Client: A phenylalanine sits exposed on a strand of my target, a MoaD/ThiS family protein, with a second phenylalanine, a methionine and two arginines nearby. What does a nanobody need to fit that surface?

The target sequence is: MELMLRFFANFRETVGQKTIRREYADGSTVGDVLRDLSDEHPKMELFDDDGSLREYLTVMKEGRDITYIDGLETELTDGDRVSVFPPVAGGSRSSPHATHR

The starting nanobody is: DVQLVESGGGLVQPGGSLRLSCAASGFISSIKAMGWFRQAPGKEREFIGAILSDIPYVWYAYSEKGRFTISRDNSKNTLYLQMNSLRPEDTAVYYCAAADDDMLSEDTFVYWGQGTLVTVSS

Consultant: Every structure and binding effect discussed here is computed, and none is measured. Numbering runs sequentially along each chain, without an antibody scheme.

Your phenylalanine is target F85, which forms a hydrophobic patch with F8 and M60. The binder's CDR2 covers it with L52, I55 and Y57. Around the patch, binder D54 and D102 form salt bridges with target R6 and R12 respectively, while binder W59 and L104 rest against target V88.

Client: What does Y57F do to the binder?

Consultant: Predicted affinity is essentially unchanged. The ring still lies against target T58, M60 and F85, and now also meets S92. The binder shifts, bringing its D101 into a salt bridge with target R12 and its D102 against target F8, with no net benefit. The tyrosine hydroxyl appears dispensable, but the starting sequence remains the best design so far.

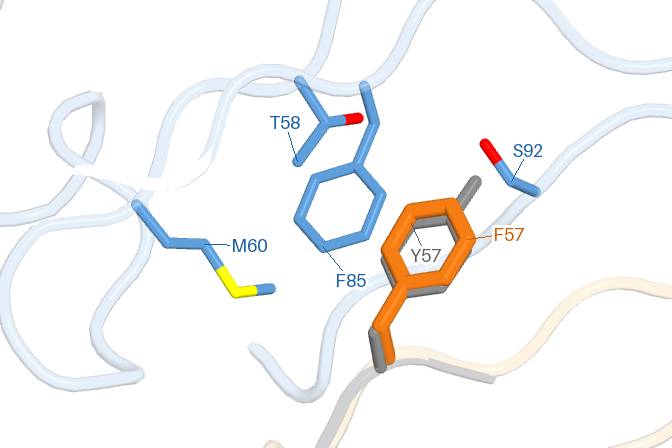
Y57F near target T58, M60, F85 and S92, with the old binder laid onto the new pose, the old side chain gray, the new one orange and target residues blue. Throughout, dashed lines are the polar contacts of just the one model drawn; only those that persist from model to model count as bonds in the text.

Client: How about L52V with D102Y?

Consultant: Predicted affinity decreases sharply. Binder L52 originally touches target F8 and F85, and D102 in CDR3 pairs with target R12. The mutant has no reliable placement, so its contacts are unknown. Valine may be too short to reach both rings, and tyrosine lacks the charge for a salt bridge, but either change could be responsible.

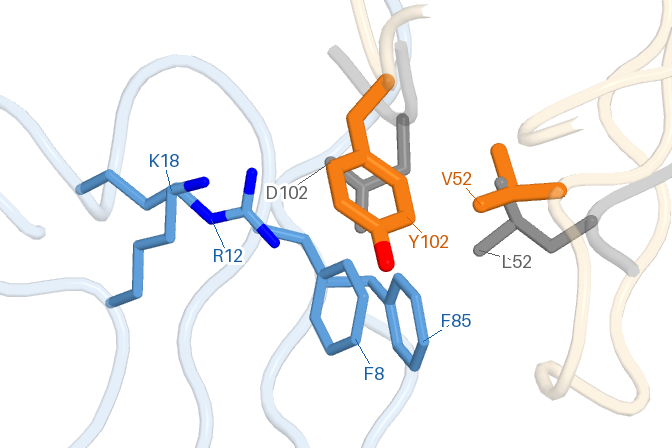
L52V and D102Y laid onto the earlier pose, near target F8, R12, K18 and F85.

Client: What happens with E106R, in CDR3?

Consultant: This mutant comes out behind in the prediction. The pose moves, yet neither glutamate nor arginine keeps a steady contact with the target, so contacts don't explain the loss. One possibility is longer-range electrostatics, since the site carries several arginines and the change makes the binder more positive.

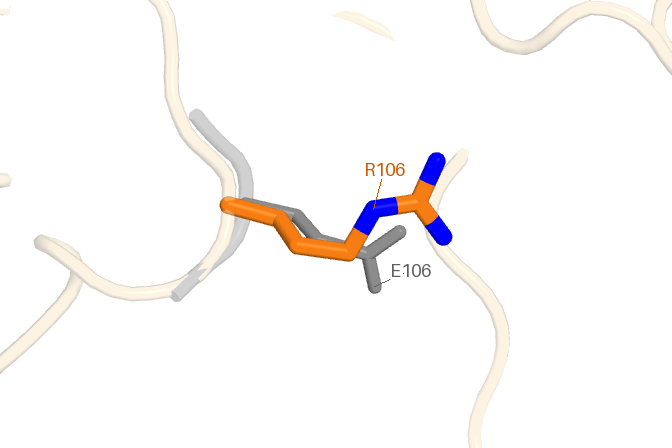
E106R with the old binder laid onto the new pose and no target residue near enough to draw.

Client: And L52R together with Y57N?

Consultant: The predicted effect is strongly negative. Both original binder residues lie against target F85, with L52 also reaching F8 and Y57 reaching T58 and M60. No dependable arrangement emerges for the mutant. A charged group and a small amide are probably poor cover for this nonpolar surface, because burying them costs their interactions with water.

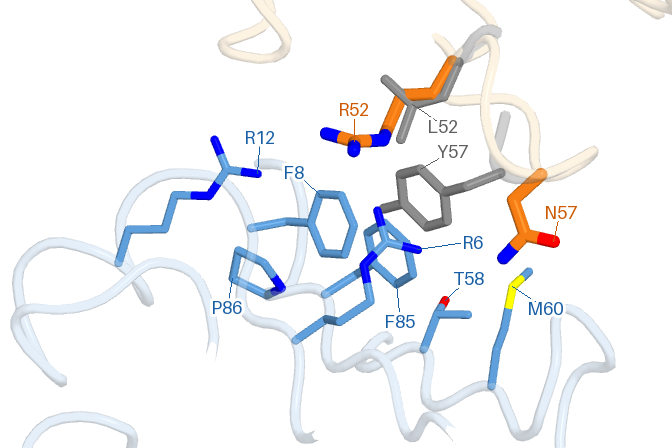
L52R and Y57N superimposed on the earlier pose, with target residues including F8, T58, M60 and F85.

Client: What about W59V alone?

Consultant: It is expected to reduce affinity greatly. Binder W59, in CDR2, leans on V88 in a target loop, and with valine there the complex can't be modelled with confidence. Because this is a single change, the loss belongs to position 59. Valine is hydrophobic too, which suggests that the size or shape of the tryptophan ring is what matters.

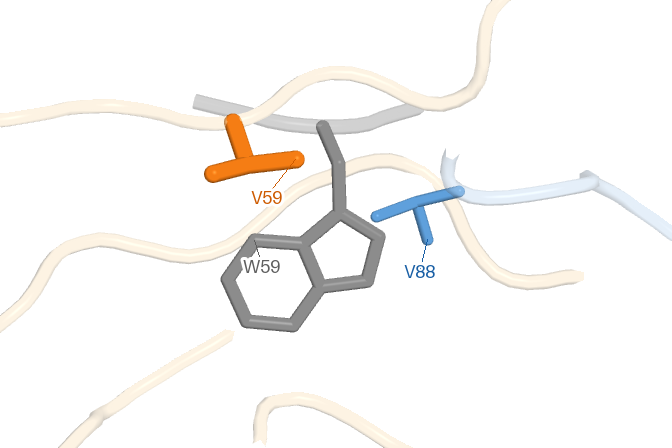
W59V beside target V88.

Client: Suppose K32Q is combined with L104F.

Consultant: That pair falls far behind in the prediction. Binder K32, in CDR1, has no lasting target contact, whereas L104, in CDR3, sits against target A9 and V88. Where the mutant would sit is uncertain. A rigid phenyl ring may fit poorly in the leucine's space, although an indirect effect of K32Q can't be excluded.

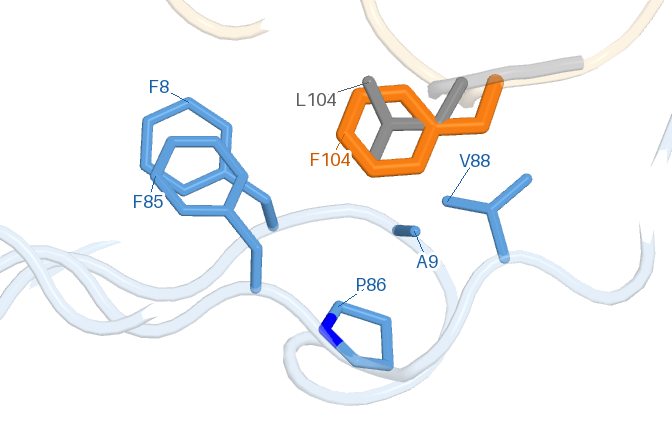
L104F laid onto the earlier pose, among target F8, A9, F85, P86 and V88.

Client: How does Y57F fare alongside E106T?

Consultant: Predicted affinity decreases. Binder F57 again meets target T58, M60, F85 and S92, and a shift in pose brings binder L104 against F85. Position 106 has no stable contact before or after. Since Y57F alone is neutral, E106T is the likelier cause. Both replacements of E106 remove a negative charge, which fits the idea that this charge helps from a distance.

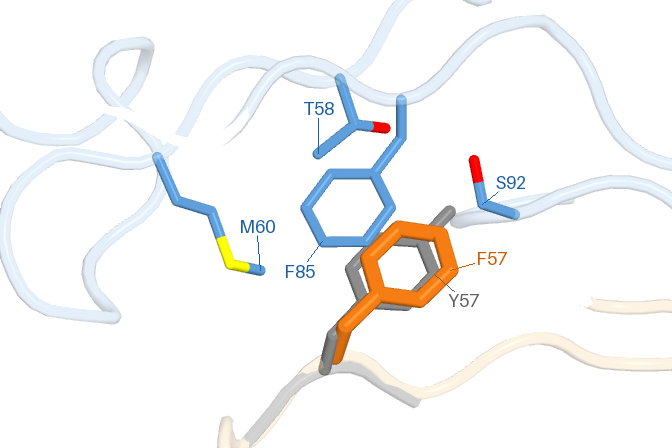
Y57F near target T58, M60, F85 and S92, with the old binder superimposed on the new pose.

Client: What is the outcome for L52K with Y57S?

Consultant: A large drop in affinity is predicted. The binder gives up the leucine and the aromatic ring that together cover target F8, T58, M60 and F85, and no convincing pose remains. As with L52R and Y57N, charged and small polar side chains seem unsuited to this patch, though neither pair separates the two positions.

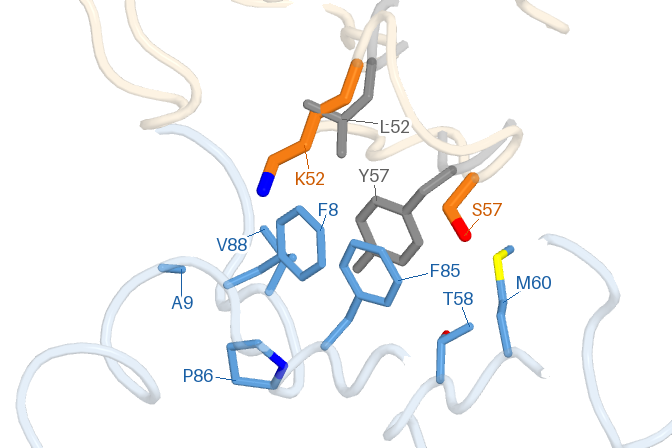
L52K and Y57S placed on the earlier pose, with target residues including F8, T58, M60 and F85.

Client: And Y57F with D102T?

Consultant: This mutant is expected to bind much more weakly. It can't be placed reliably, so only the old contacts offer a guide: binder Y57 on the hydrophobic patch and D102 paired with target R12. Y57F is tolerated alone, which points to D102T. Threonine, like tyrosine at this position, removes the carboxylate, so the lost salt bridge is a plausible reason.

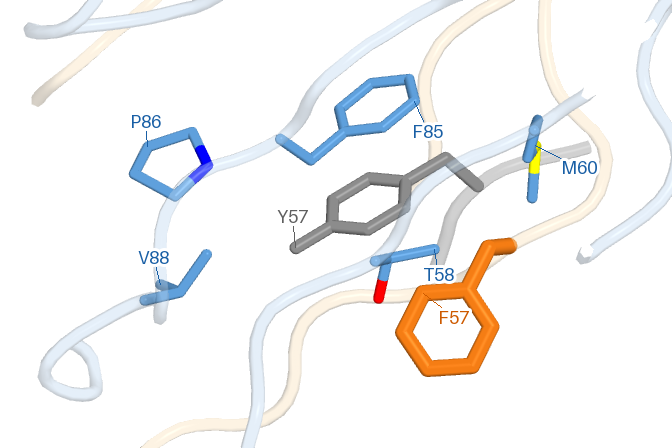
Y57F laid onto the earlier pose, near target T58, M60, F85, P86 and V88.

Client: What does P56V do?

Consultant: Its predicted effect is negative. Binder P56, in CDR2, rests against target G63, while the valine mutant has no well-defined position on the target. Proline restricts the backbone and valine branches close to it, so the swap may alter the loop's shape, but the contacts don't establish that.

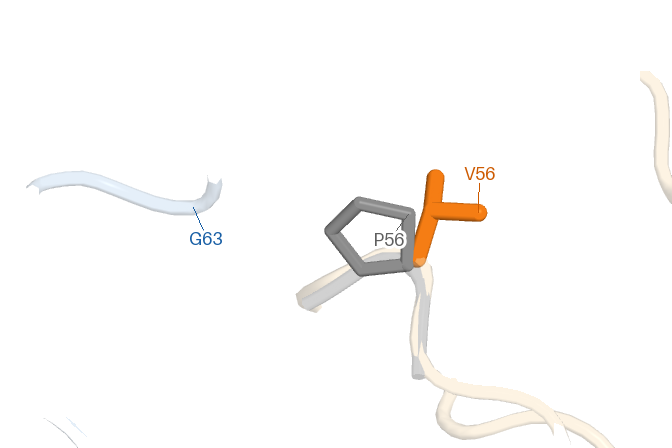
P56V superimposed on the earlier pose, beside target G63.

Client: What about P56Q with M103H?

Consultant: Predicted affinity increases, making this the best design so far, and both changes carry forward. Binder M103 only grazes target A9 and R12. H103 nestles against A9, hydrogen bonds to its backbone, including a bond between the two main chains, and also hydrogen bonds to E13 on a target helix. Elsewhere, binder D101 gains salt bridges with target R12 and K18, and D102 gains one with R6.

In CDR2, Q56 exchanges proline's contact with target G63 for a faint one with M60, and binder I55 loses touch with G63 and F85. Histidine's polar ring therefore looks like the source of the gain, but neither change is seen alone.

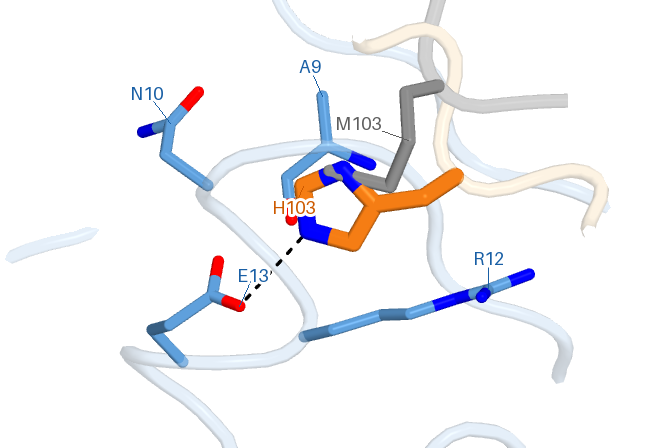
M103H among target A9, N10, R12 and E13.

Client: On that design, what do I55P and V58T do?

Consultant: The prediction is about level, and neither change is kept. Binder I55 touches only target M60 here, whereas P55 reaches F8, M60 and F85. Position 58 goes from brushing target S92 and R93 to brushing S94. Binder D54 gains a backbone hydrogen bond with target R6, but D101 loses target K18 and L104 loses target A9. The gains and losses may simply cancel.

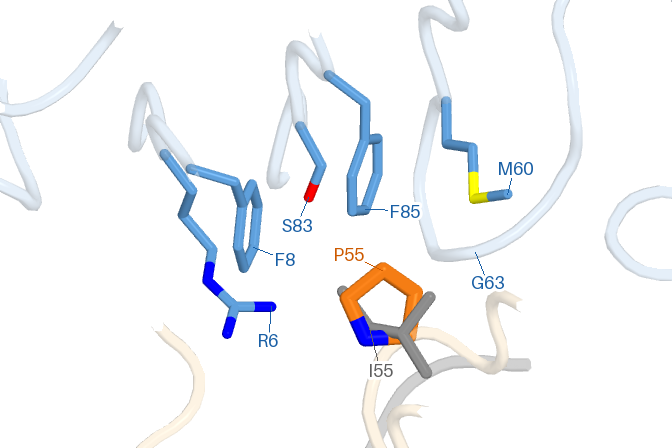
I55P near target R6, F8, M60, G63, S83 and F85.

Client: How about Y57H with D101N?

Consultant: The mutant comes out far behind in the prediction. In the best design so far, binder Y57 covers target T58, M60 and F85, and D101 pairs with target R12 and K18. The new contacts can't be assigned with confidence. Histidine offers a smaller, more polar ring, and asparagine keeps roughly the shape of aspartate without its charge, so either could contribute.

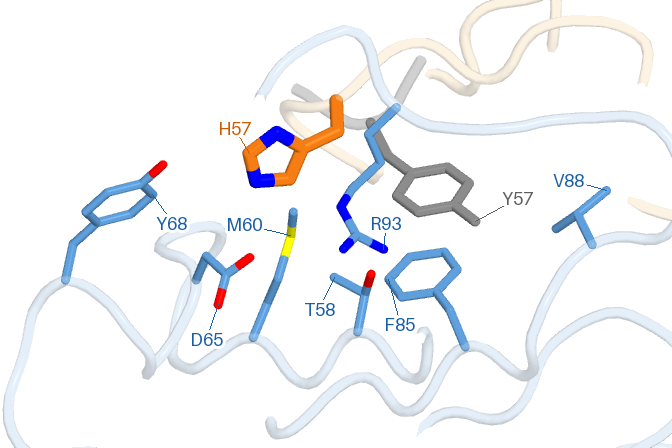
Y57H laid onto the earlier pose, with target residues including T58, M60 and F85.

Client: What happens with Q56Y?

Consultant: It is expected to enhance affinity, and it carries forward into the best design so far. Binder Q56 makes only glancing contact with target M60, while Y56 lies against S95 and A98 in the target's C-terminal stretch. This single change accounts for the gain, probably because the broad ring offers a packing surface that glutamine does not.

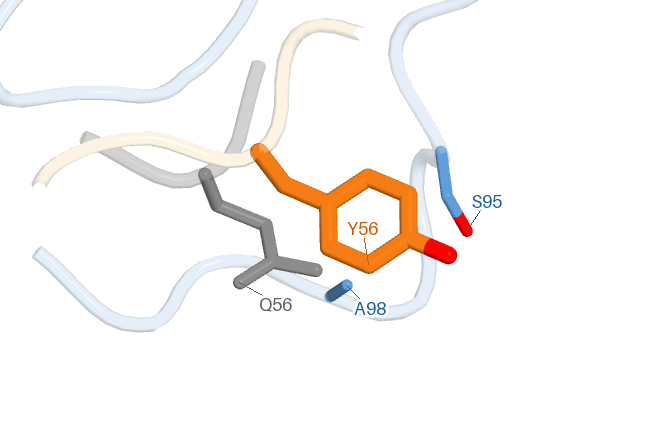
Q56Y beside target S95 and A98.

Client: And I55R with Y57N?

Consultant: Predicted affinity falls steeply. In the best design so far, binder I55 touches target M60, G63 and F85, and Y57 touches T58, M60, F85 and S92. The mutant yields no trustworthy pose. Replacing hydrophobic cover over M60 and F85 with charged and polar groups is the likely problem, though the blame can't be divided between the changes.

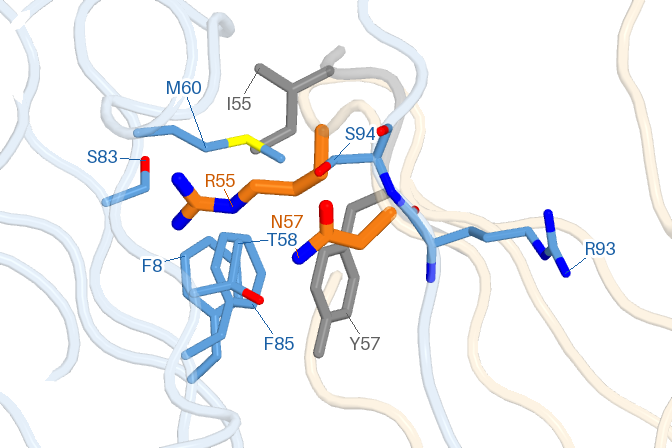
I55R and Y57N placed on the earlier pose, with target residues including F8, T58, M60 and F85.

Client: What do I55L and V58K do together?

Consultant: They are expected to reduce affinity. Binder L55 keeps target M60 and F85 but loses G63. Binder V58 has a main-chain hydrogen bond with target R93, whereas K58 only skims R93 and S94. As the pose shifts, binder Y56 loses target S95, and binder Y60 loses its main-chain bond with target G91. Lysine near an arginine may disturb this backbone pairing, or leucine's different branching may move the loop.

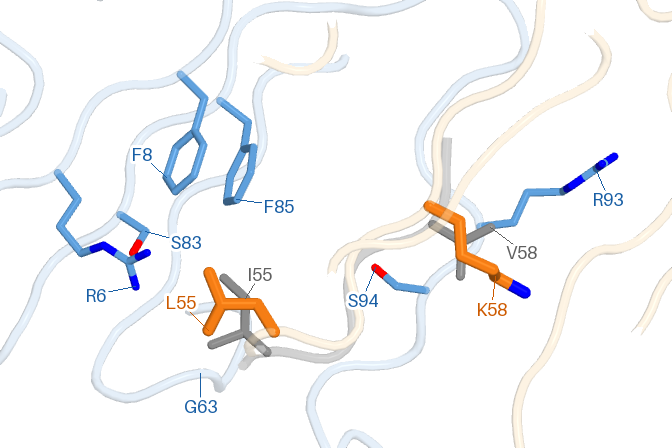
I55L and V58K, with target residues including G63, F85, R93 and S94.

Client: Which design is best overall?

Consultant: The one carrying P56Y and M103H relative to the start. It comes out far ahead of the starting nanobody in the prediction, with moderate confidence in the modelled interface.

Its sequence is: DVQLVESGGGLVQPGGSLRLSCAASGFISSIKAMGWFRQAPGKEREFIGAILSDIYYVWYAYSEKGRFTISRDNSKNTLYLQMNSLRPEDTAVYYCAAADDDHLSEDTFVYWGQGTLVTVSS

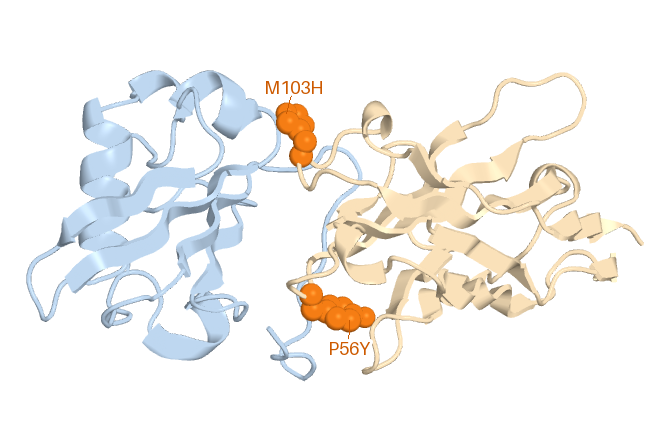
The whole final complex, with the target pale blue, the binder pale orange and the changed side chains, Y56 and H103, as orange spheres.

Client: So what does this target want from a binder?

Consultant: The predictions favor hydrophobic cover over target F8, M60 and F85, supplied by binder L52, I55 and a tyrosine or phenylalanine at 57, with tryptophan at 59 against target V88. Around that core, they favor acidic side chains at binder 54, 101 and 102 facing target R6 and R12, and leucine at 104 beside F8 and A9. Histidine at 103 appears to suit target A9 and E13. Along the target's tail, they favor tyrosine at binder 56 against S95 and A98, with main-chain bonds from binder V58 and Y60 to target R93 and G91.

They disfavor valine at binder 56 or 59, and replacing E106 despite its lack of steady contact. Paired changes also argue against charged or small polar residues at 52, 55 and 57, against removing the charge at 101 or 102, and, less clearly, against lysine at 58 or phenylalanine at 104.